Side-chain swaps in a minibinder against an Arc1-like domain protein

The target is a nuclear-export cofactor Arc1-like N-terminal domain-containing protein from therian mammals, and the sequence used here may be one domain of it.

Target sequence: MTHLMGRRHISLDHKFILLSLKTPAGLPVLNDYLADKSYIEGYVPSQADVAVFEAISGPPPADLCHALRWYNHIKSYEKEKASLPGVKTSSYL

Starting minibinder, 85 residues: MKKVKKLLKLLIKYGFSEYIYVRHHMGTIGDEFEDMQKTKSKKSKKLYKKMIKIQLRSLIIVVKQLNLGPPSKKVIKIIKEILKD

The two are predicted to dock like this:
């Protein structure tokens, strides 16, 4: 393994959503963002999804249907969580 | 949506289900399809169809990246047919 891992900012989508989750509007914001996406970033689950998932204390209410869909899907990756690709500086494969 | 079960069977038959990203998509799609079939609400059925399509848009990319030749092409064709539904 010869690749140099550079430092990376959390993407704007991560930061925006994490900040929103500190307020009562956070889950509705997440729900609207996920209305046409499987993942916070990209086309496979990543550390972005893990970070947002861990910021939520439990499953979103059912009327936030896109957030709940996403939550249940990311939960299925519980055993693979540490190995998912992403913005964490130590992440490979 | 009639081809969802066919898709899931083909993913198993061709060994795609051995890849974690495919396996987890299959699980979520399968659950959403079952919930869609159980509900009597037309509004809920439409929502489940939308949710299945969201997952299929990600799955088709994973299948393309795996690039297993003719099996991938057959699976991609079926996914595209469902997305047109």
């Amino acid at each position: 393994m010869t690749h140099l891992m550079g430092r990376r900012h959390i993407s704007l989508d991560h930061k925006f959503i994490l900040l929103s989750l500190k307020t009562p509007a956070g889950l509705p914001v997440l729900n609207d963002y996920l209305a046409d996406k499987s993942y916070i970033e990209g086309y496979v689950p990543s550390q972005a999804d893990v970070a947002v998932f861990e910021a939520i204390s439990g499953p979103p209410p059912a009327d936030l249907c896109h957030a709940l869909r996403w939550y249940n899907h990311i939960k299925s990756y519980e055993k693979e969580k540490a190995s998912l690709p992403g913005v964490k500086t130590s992440s490979y494969l | 949506m009639k081809k969802v079960k066919k898709l899931l069977k083909l993913l198993i038959k061709y060994g795609f289900s051995e890849y974690i990203y495919v396996r987890h998509h299959m699980g979520t799609i399968g659950d959403e399809f079952e919930d869609m079939q159980k509900t009597k609400s037309k509004k809920s059925k439409k929502l489940y169809k939308k949710m299945i399509k969201i997952q299929l848009r990600s799955l088709i990319i994973v299948v393309k990246q795996l690039n297993l030749g003719p099996p991938s092409k057959k699976v991609i064709k079926i996914i595209k047919e469902i997305l047109k539904d």

The site on the target has a helical part, including Cys65, His66, Arg69, His73, Ser76, Tyr77 and Glu80, and a loop part, including Asp36 to Tyr39 and Tyr43 to Pro45. The binder meets it with its second and third helices. All complexes here are computer models, and every binding outcome is predicted from them, not measured. Each mutant is made from, and compared with, the best design so far, called the template.

1. Glu32→Leu replaces an acidic residue of binder helix 2 that only grazes target Arg69. The mutant ranks far worse, and no reliable complex emerges. So slight a contact does not explain the drop, although a negative charge near the arginine may matter.

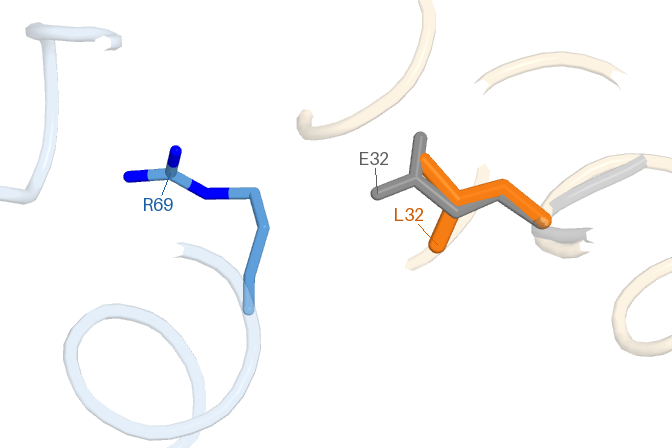
Glu32→Leu overlaid on the template's pose near target Arg69, with the old side chain gray, the new one orange and target residues blue. In every panel, a dashed line is a polar contact in that particular model; a bond that most other predictions lack is treated as absent in the text.

2. The binder's His24 hydrogen-bonds to target Glu80 and to both the backbone and side chain of Ser76, while resting against Ser76 and Tyr77. With His24→Leu, predicted binding is far worse. The binder's placement becomes uncertain, probably because a leucine side chain can make none of these hydrogen bonds.

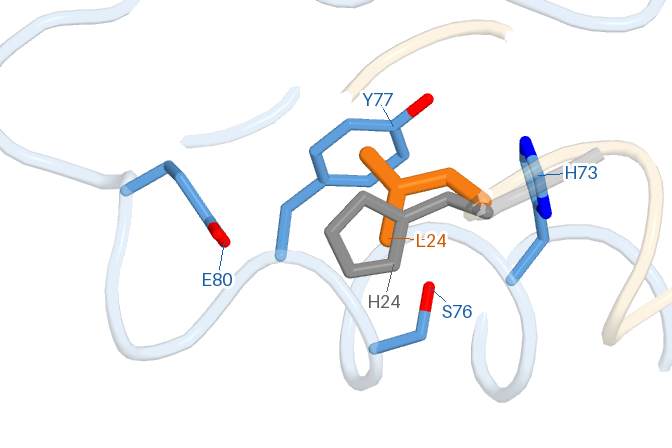
His24→Leu overlaid on the template's pose, with target His73, Ser76, Tyr77 and Glu80.

3. Ser58→Ile, in helix 3, changes the hydrogen-bond partner of target Ser38. This mutant ranks far worse and has no well-defined binding mode. Isoleucine lacks the hydroxyl, and its branched side chain may crowd the target's loop.

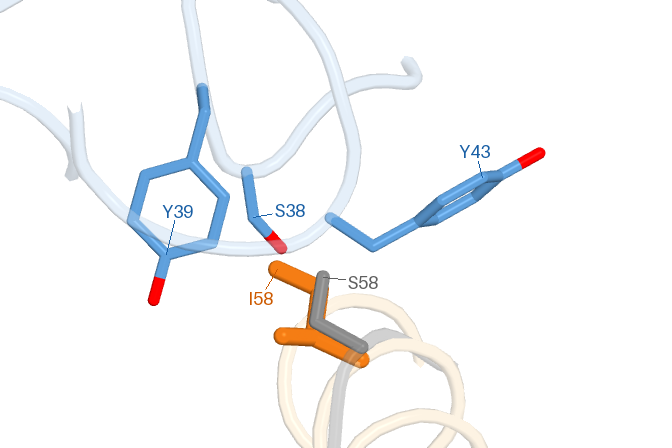
Ser58→Ile overlaid on the template's pose, with target Ser38, Tyr39 and Tyr43.

4. His25→Tyr alters a residue that hydrogen-bonds to target Tyr39 and lies against Tyr39 and His73. The result is predicted to bind far worse. No convincing complex forms, which suggests that the longer tyrosine cannot put its polar group where histidine does.

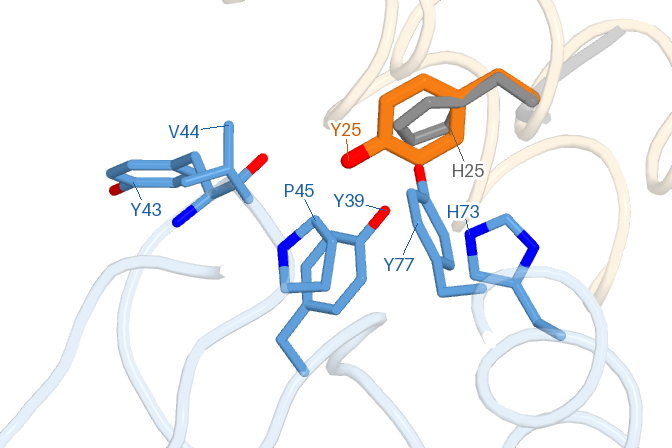
His25→Tyr overlaid on the template's pose, with target Tyr39, His73, Tyr77 and their neighbors.

5. Thr28 of binder helix 2 touches target His73 and hydrogen-bonds to it. Thr28→Asp ranks better and becomes the template. Aspartate keeps both interactions, while the backbone of binder Ile20 gains a hydrogen bond to target Tyr77 and binder Gln55 leaves target His73. A carboxylate may suit the histidine ring better than a neutral hydroxyl does.

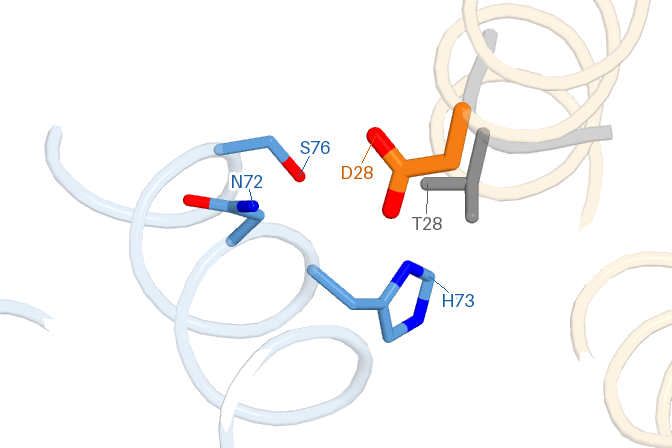
Thr28→Asp beside target Asn72, His73 and Ser76.

6. Asp28→Leu exchanges that new partner of target His73 for a nonpolar residue of similar shape. The mutant ranks far worse and cannot be placed reliably on the target. Since threonine and aspartate both hydrogen-bond here, polarity seems to be what the position needs.

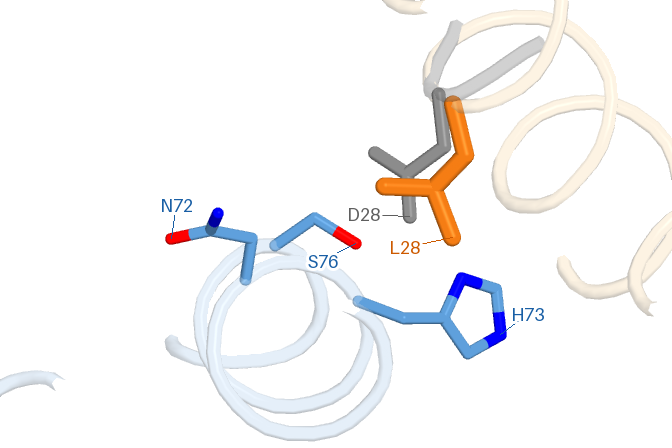
Asp28→Leu overlaid on the template's pose, with target Asn72, His73 and Ser76.

7. Gln65→Lys changes a helix 3 residue that leans on target Tyr43 in the template. It is predicted to bind better, and the swap is carried forward. Lysine touches the same tyrosine, so the contacts show no clear cause. Its long chain and positive charge may sit more favorably against the aromatic ring.

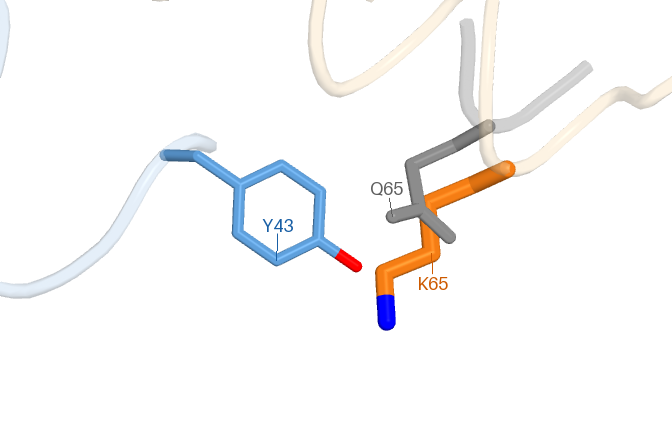
Gln65→Lys beside target Tyr43.

8. The binder's Ile54 nestles among target Asp36, Lys37, Ser38 and Arg69, with a backbone hydrogen bond to Ser38. Ile54→Phe ranks worse. The ring reaches the same residues, but the hydrogen bond goes, and binder His25, Lys50 and Met51 lose packing against target Tyr39, His66 and Cys65, respectively. The extra bulk probably pushes the surfaces apart.

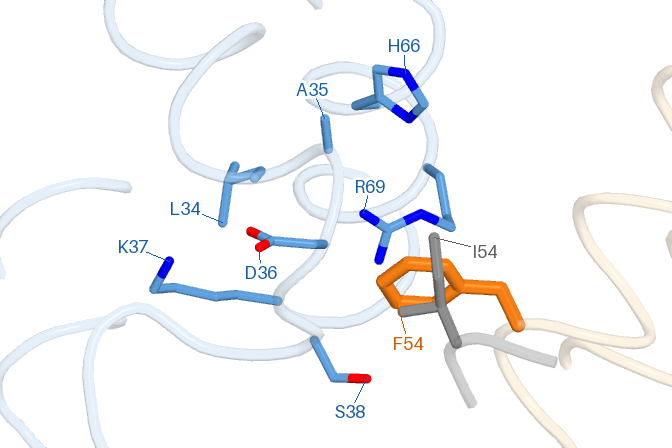
Ile54→Phe beside target Leu34 to Ser38, His66 and Arg69.

9. His24→Pro replaces the histidine that engages target Ser76, Tyr77 and Glu80. Predicted binding is far worse, with no dependable arrangement of the two chains. Proline cannot reproduce the histidine's hydrogen bonds and may also distort helix 2.

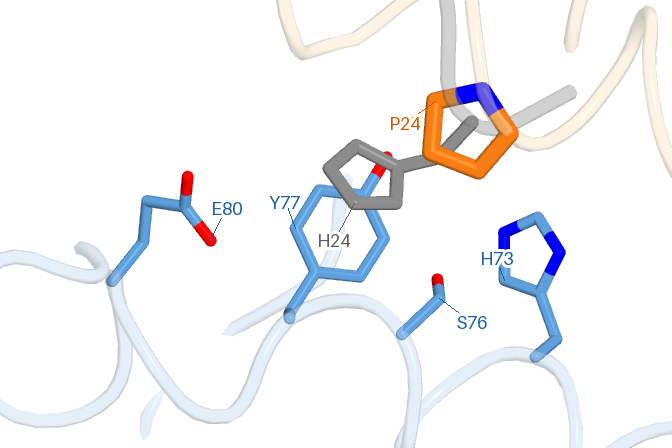
His24→Pro with target His73, Ser76, Tyr77 and Glu80.

10. Ile20→His changes a residue whose side chain touches target Glu80 and whose backbone hydrogen-bonds to target Tyr77. The mutant ranks worse. Histidine trades both contacts for a hydrogen bond to Glu80. That bond must compete with water and perhaps does not repay what is lost.

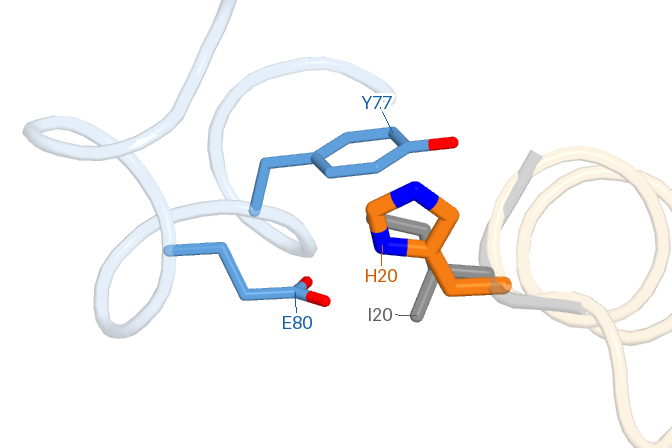
Ile20→His beside target Tyr77 and Glu80.

11. Arg23→Glu reverses the charge of a helix 2 residue that just brushes target Glu80. This design is predicted to bind worse. The new glutamate makes no lasting contact with the target, and a weak attraction to Glu80 has plausibly become a repulsion.

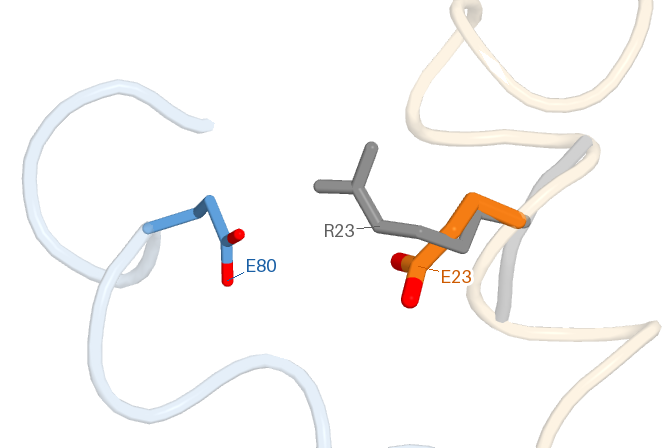
Arg23→Glu near target Glu80.

12. Lys50→Asp reverses a charge in helix 3, where the lysine rests on target His66. The ranking is essentially unchanged, and the template keeps its lysine. Aspartate has no persistent partner on the target, so the His66 contact appears to contribute little.

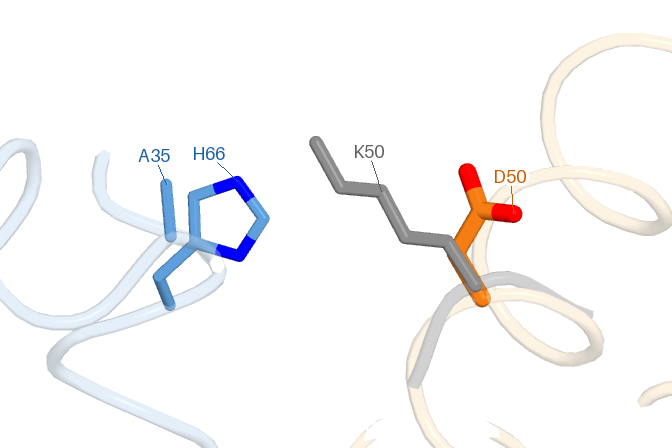
Lys50→Asp near target Ala35 and His66.

13. His25→Thr puts a smaller polar residue in place of the ring that contacts target Tyr39 and His73. It ranks far worse, leaving the binding mode unresolved. Threonine is probably too short to reach both partners, so polarity alone seems insufficient here.

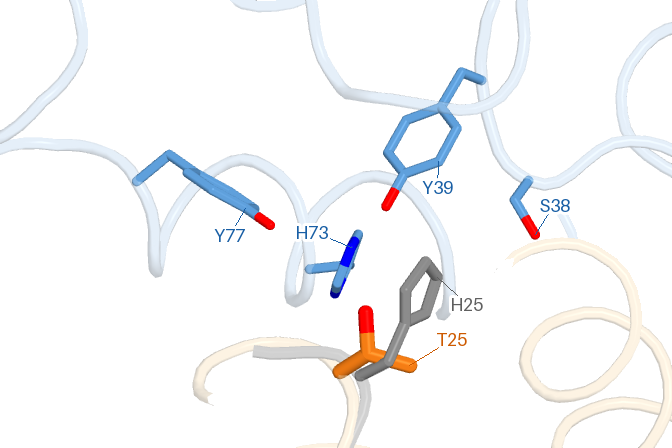
His25→Thr with target Ser38, Tyr39, His73 and Tyr77.

14. Ile54→Val trims one carbon from the side chain lying against target Asp36, Lys37, Ser38 and Arg69. The mutant ranks better and is the new template. Valine keeps these neighbors except Ser38, where both packing and the backbone hydrogen bond lapse, and binder Gln55 now meets target Arg69. Binder His24 loses its hydrogen bond to target Glu80, and binder Lys50 and Val62 part from target His66 and Tyr43, respectively. These changes, mostly losses, do not readily explain the gain, but a smaller side chain may let helix 3 settle more comfortably.

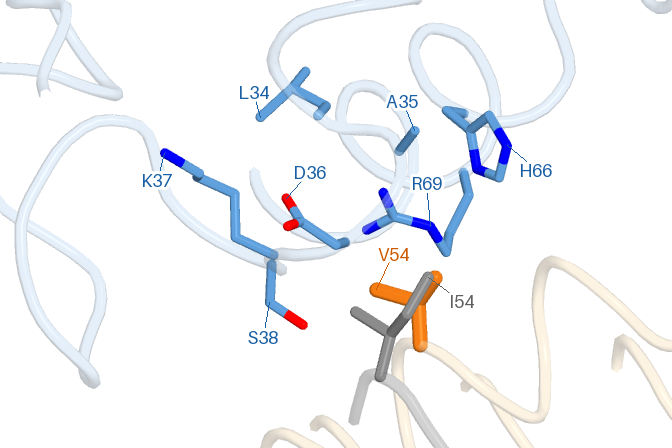
Ile54→Val beside target Leu34 to Ser38, His66 and Arg69.

15. In this template, the binder's His24 still hydrogen-bonds to target Ser76 and lies against Ser76 and Tyr77. His24→Phe is predicted to bind far worse, and no trustworthy complex results. Phenylalanine keeps a flat ring but lacks the nitrogens, so, like leucine and proline, it points to a need for the bonds to Ser76.

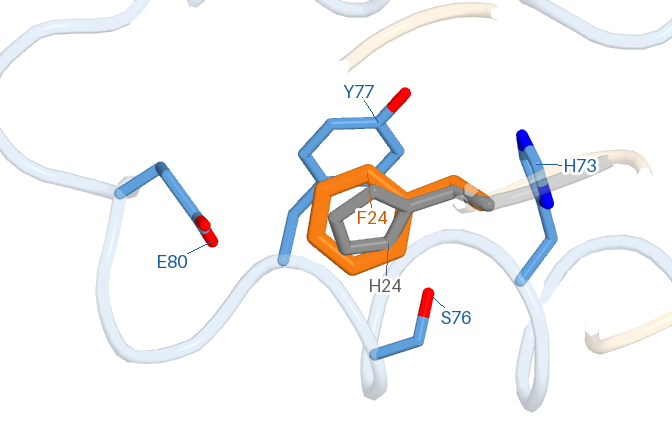
His24→Phe overlaid on the template's pose, with target His73, Ser76, Tyr77 and Glu80.

16. Met51→Val shortens a helix 3 side chain that touches target Cys65 and Arg69. The swap ranks worse. Valine reaches both residues, but binder Val54 loses contact with target Asp36. The long, flexible methionine probably fills this space in a way that keeps the helix well seated.

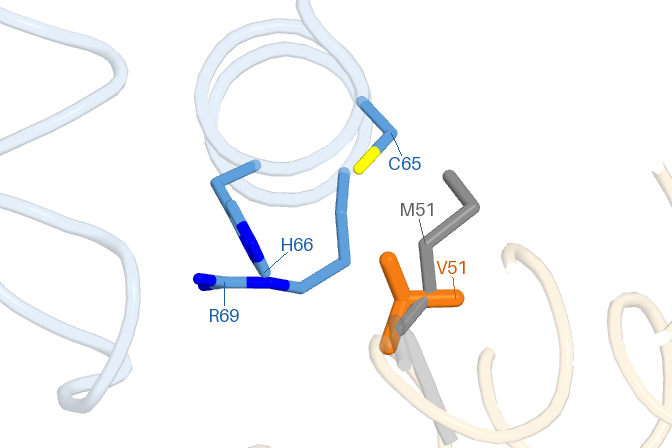
Met51→Val beside target Cys65, His66 and Arg69.

17. His25→Tyr is now made in the template carrying Asp28, Val54 and Lys65, where the histidine still bonds to target Tyr39 and touches target His73. Once more it ranks far worse, without a credible placement. Together with the threonine mutant, this suggests that the spot is closely matched to histidine's size and geometry.

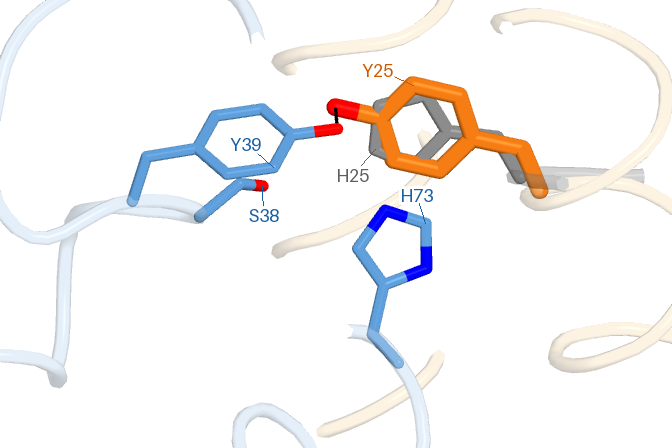
His25→Tyr with target Ser38, Tyr39 and His73.

18. Tyr21→Leu replaces a helix 2 ring that spans target Val44, Pro45 and Tyr77. Predicted binding is far worse. Leucine keeps Val44 and Pro45 but misses Tyr77. Binder Ile20 also loses its backbone hydrogen bond to that tyrosine, though it touches target Glu80 again. The larger aromatic side chain seems necessary to bridge the target's loop and helix.

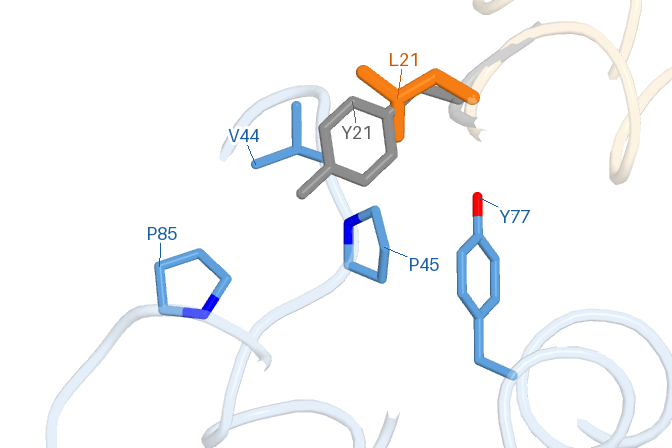
Tyr21→Leu with target Val44, Pro45, Tyr77 and Pro85.

The best design is mutant 14, which combines Thr28→Asp, Gln65→Lys and Ile54→Val. It ranks far better than the starting design, and its interface is predicted with confidence.

Final sequence: MKKVKKLLKLLIKYGFSEYIYVRHHMGDIGDEFEDMQKTKSKKSKKLYKKMIKVQLRSLIIVVKKLNLGPPSKKVIKIIKEILKD

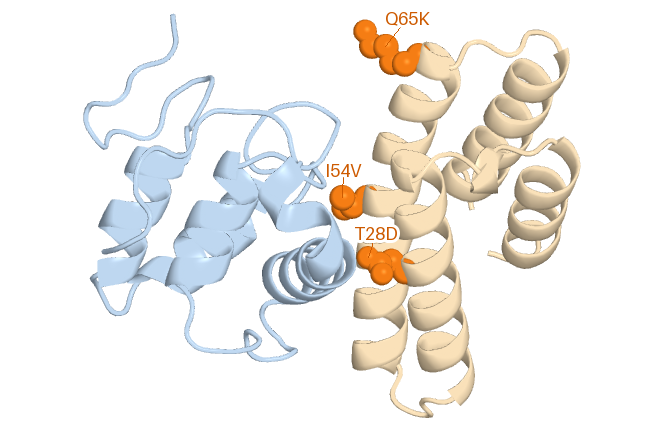
The final complex, with the target pale blue, the binder pale orange and the swapped side chains Asp28, Val54 and Lys65 as orange spheres.

On binder helix 2, the predictions favor an aromatic residue followed by closely fitted polar ones. Tyr21 bridges target Val44, Pro45 and Tyr77, while His24, His25 and Asp28 hydrogen-bond to target Ser76, Tyr39 and His73, respectively. Around them, isoleucine is preferred at position 20, arginine at 23 and glutamate at 32.

On helix 3, they favor a long, flexible Met51 against target Cys65 and Arg69, and a compact Val54 against target Asp36, Lys37 and Arg69. The small hydroxyl of Ser58 suits target Ser38, and binder Ile61 and Lys65 lie against target Tyr43. Binder position 50 tolerates either charge.

The swaps to avoid, according to these predictions, are replacing either interface histidine, putting nonpolar side chains at binder positions 28, 32 or 58, shrinking 21 or 51, adding bulk at 54, and placing a negative charge at 23, near target Glu80.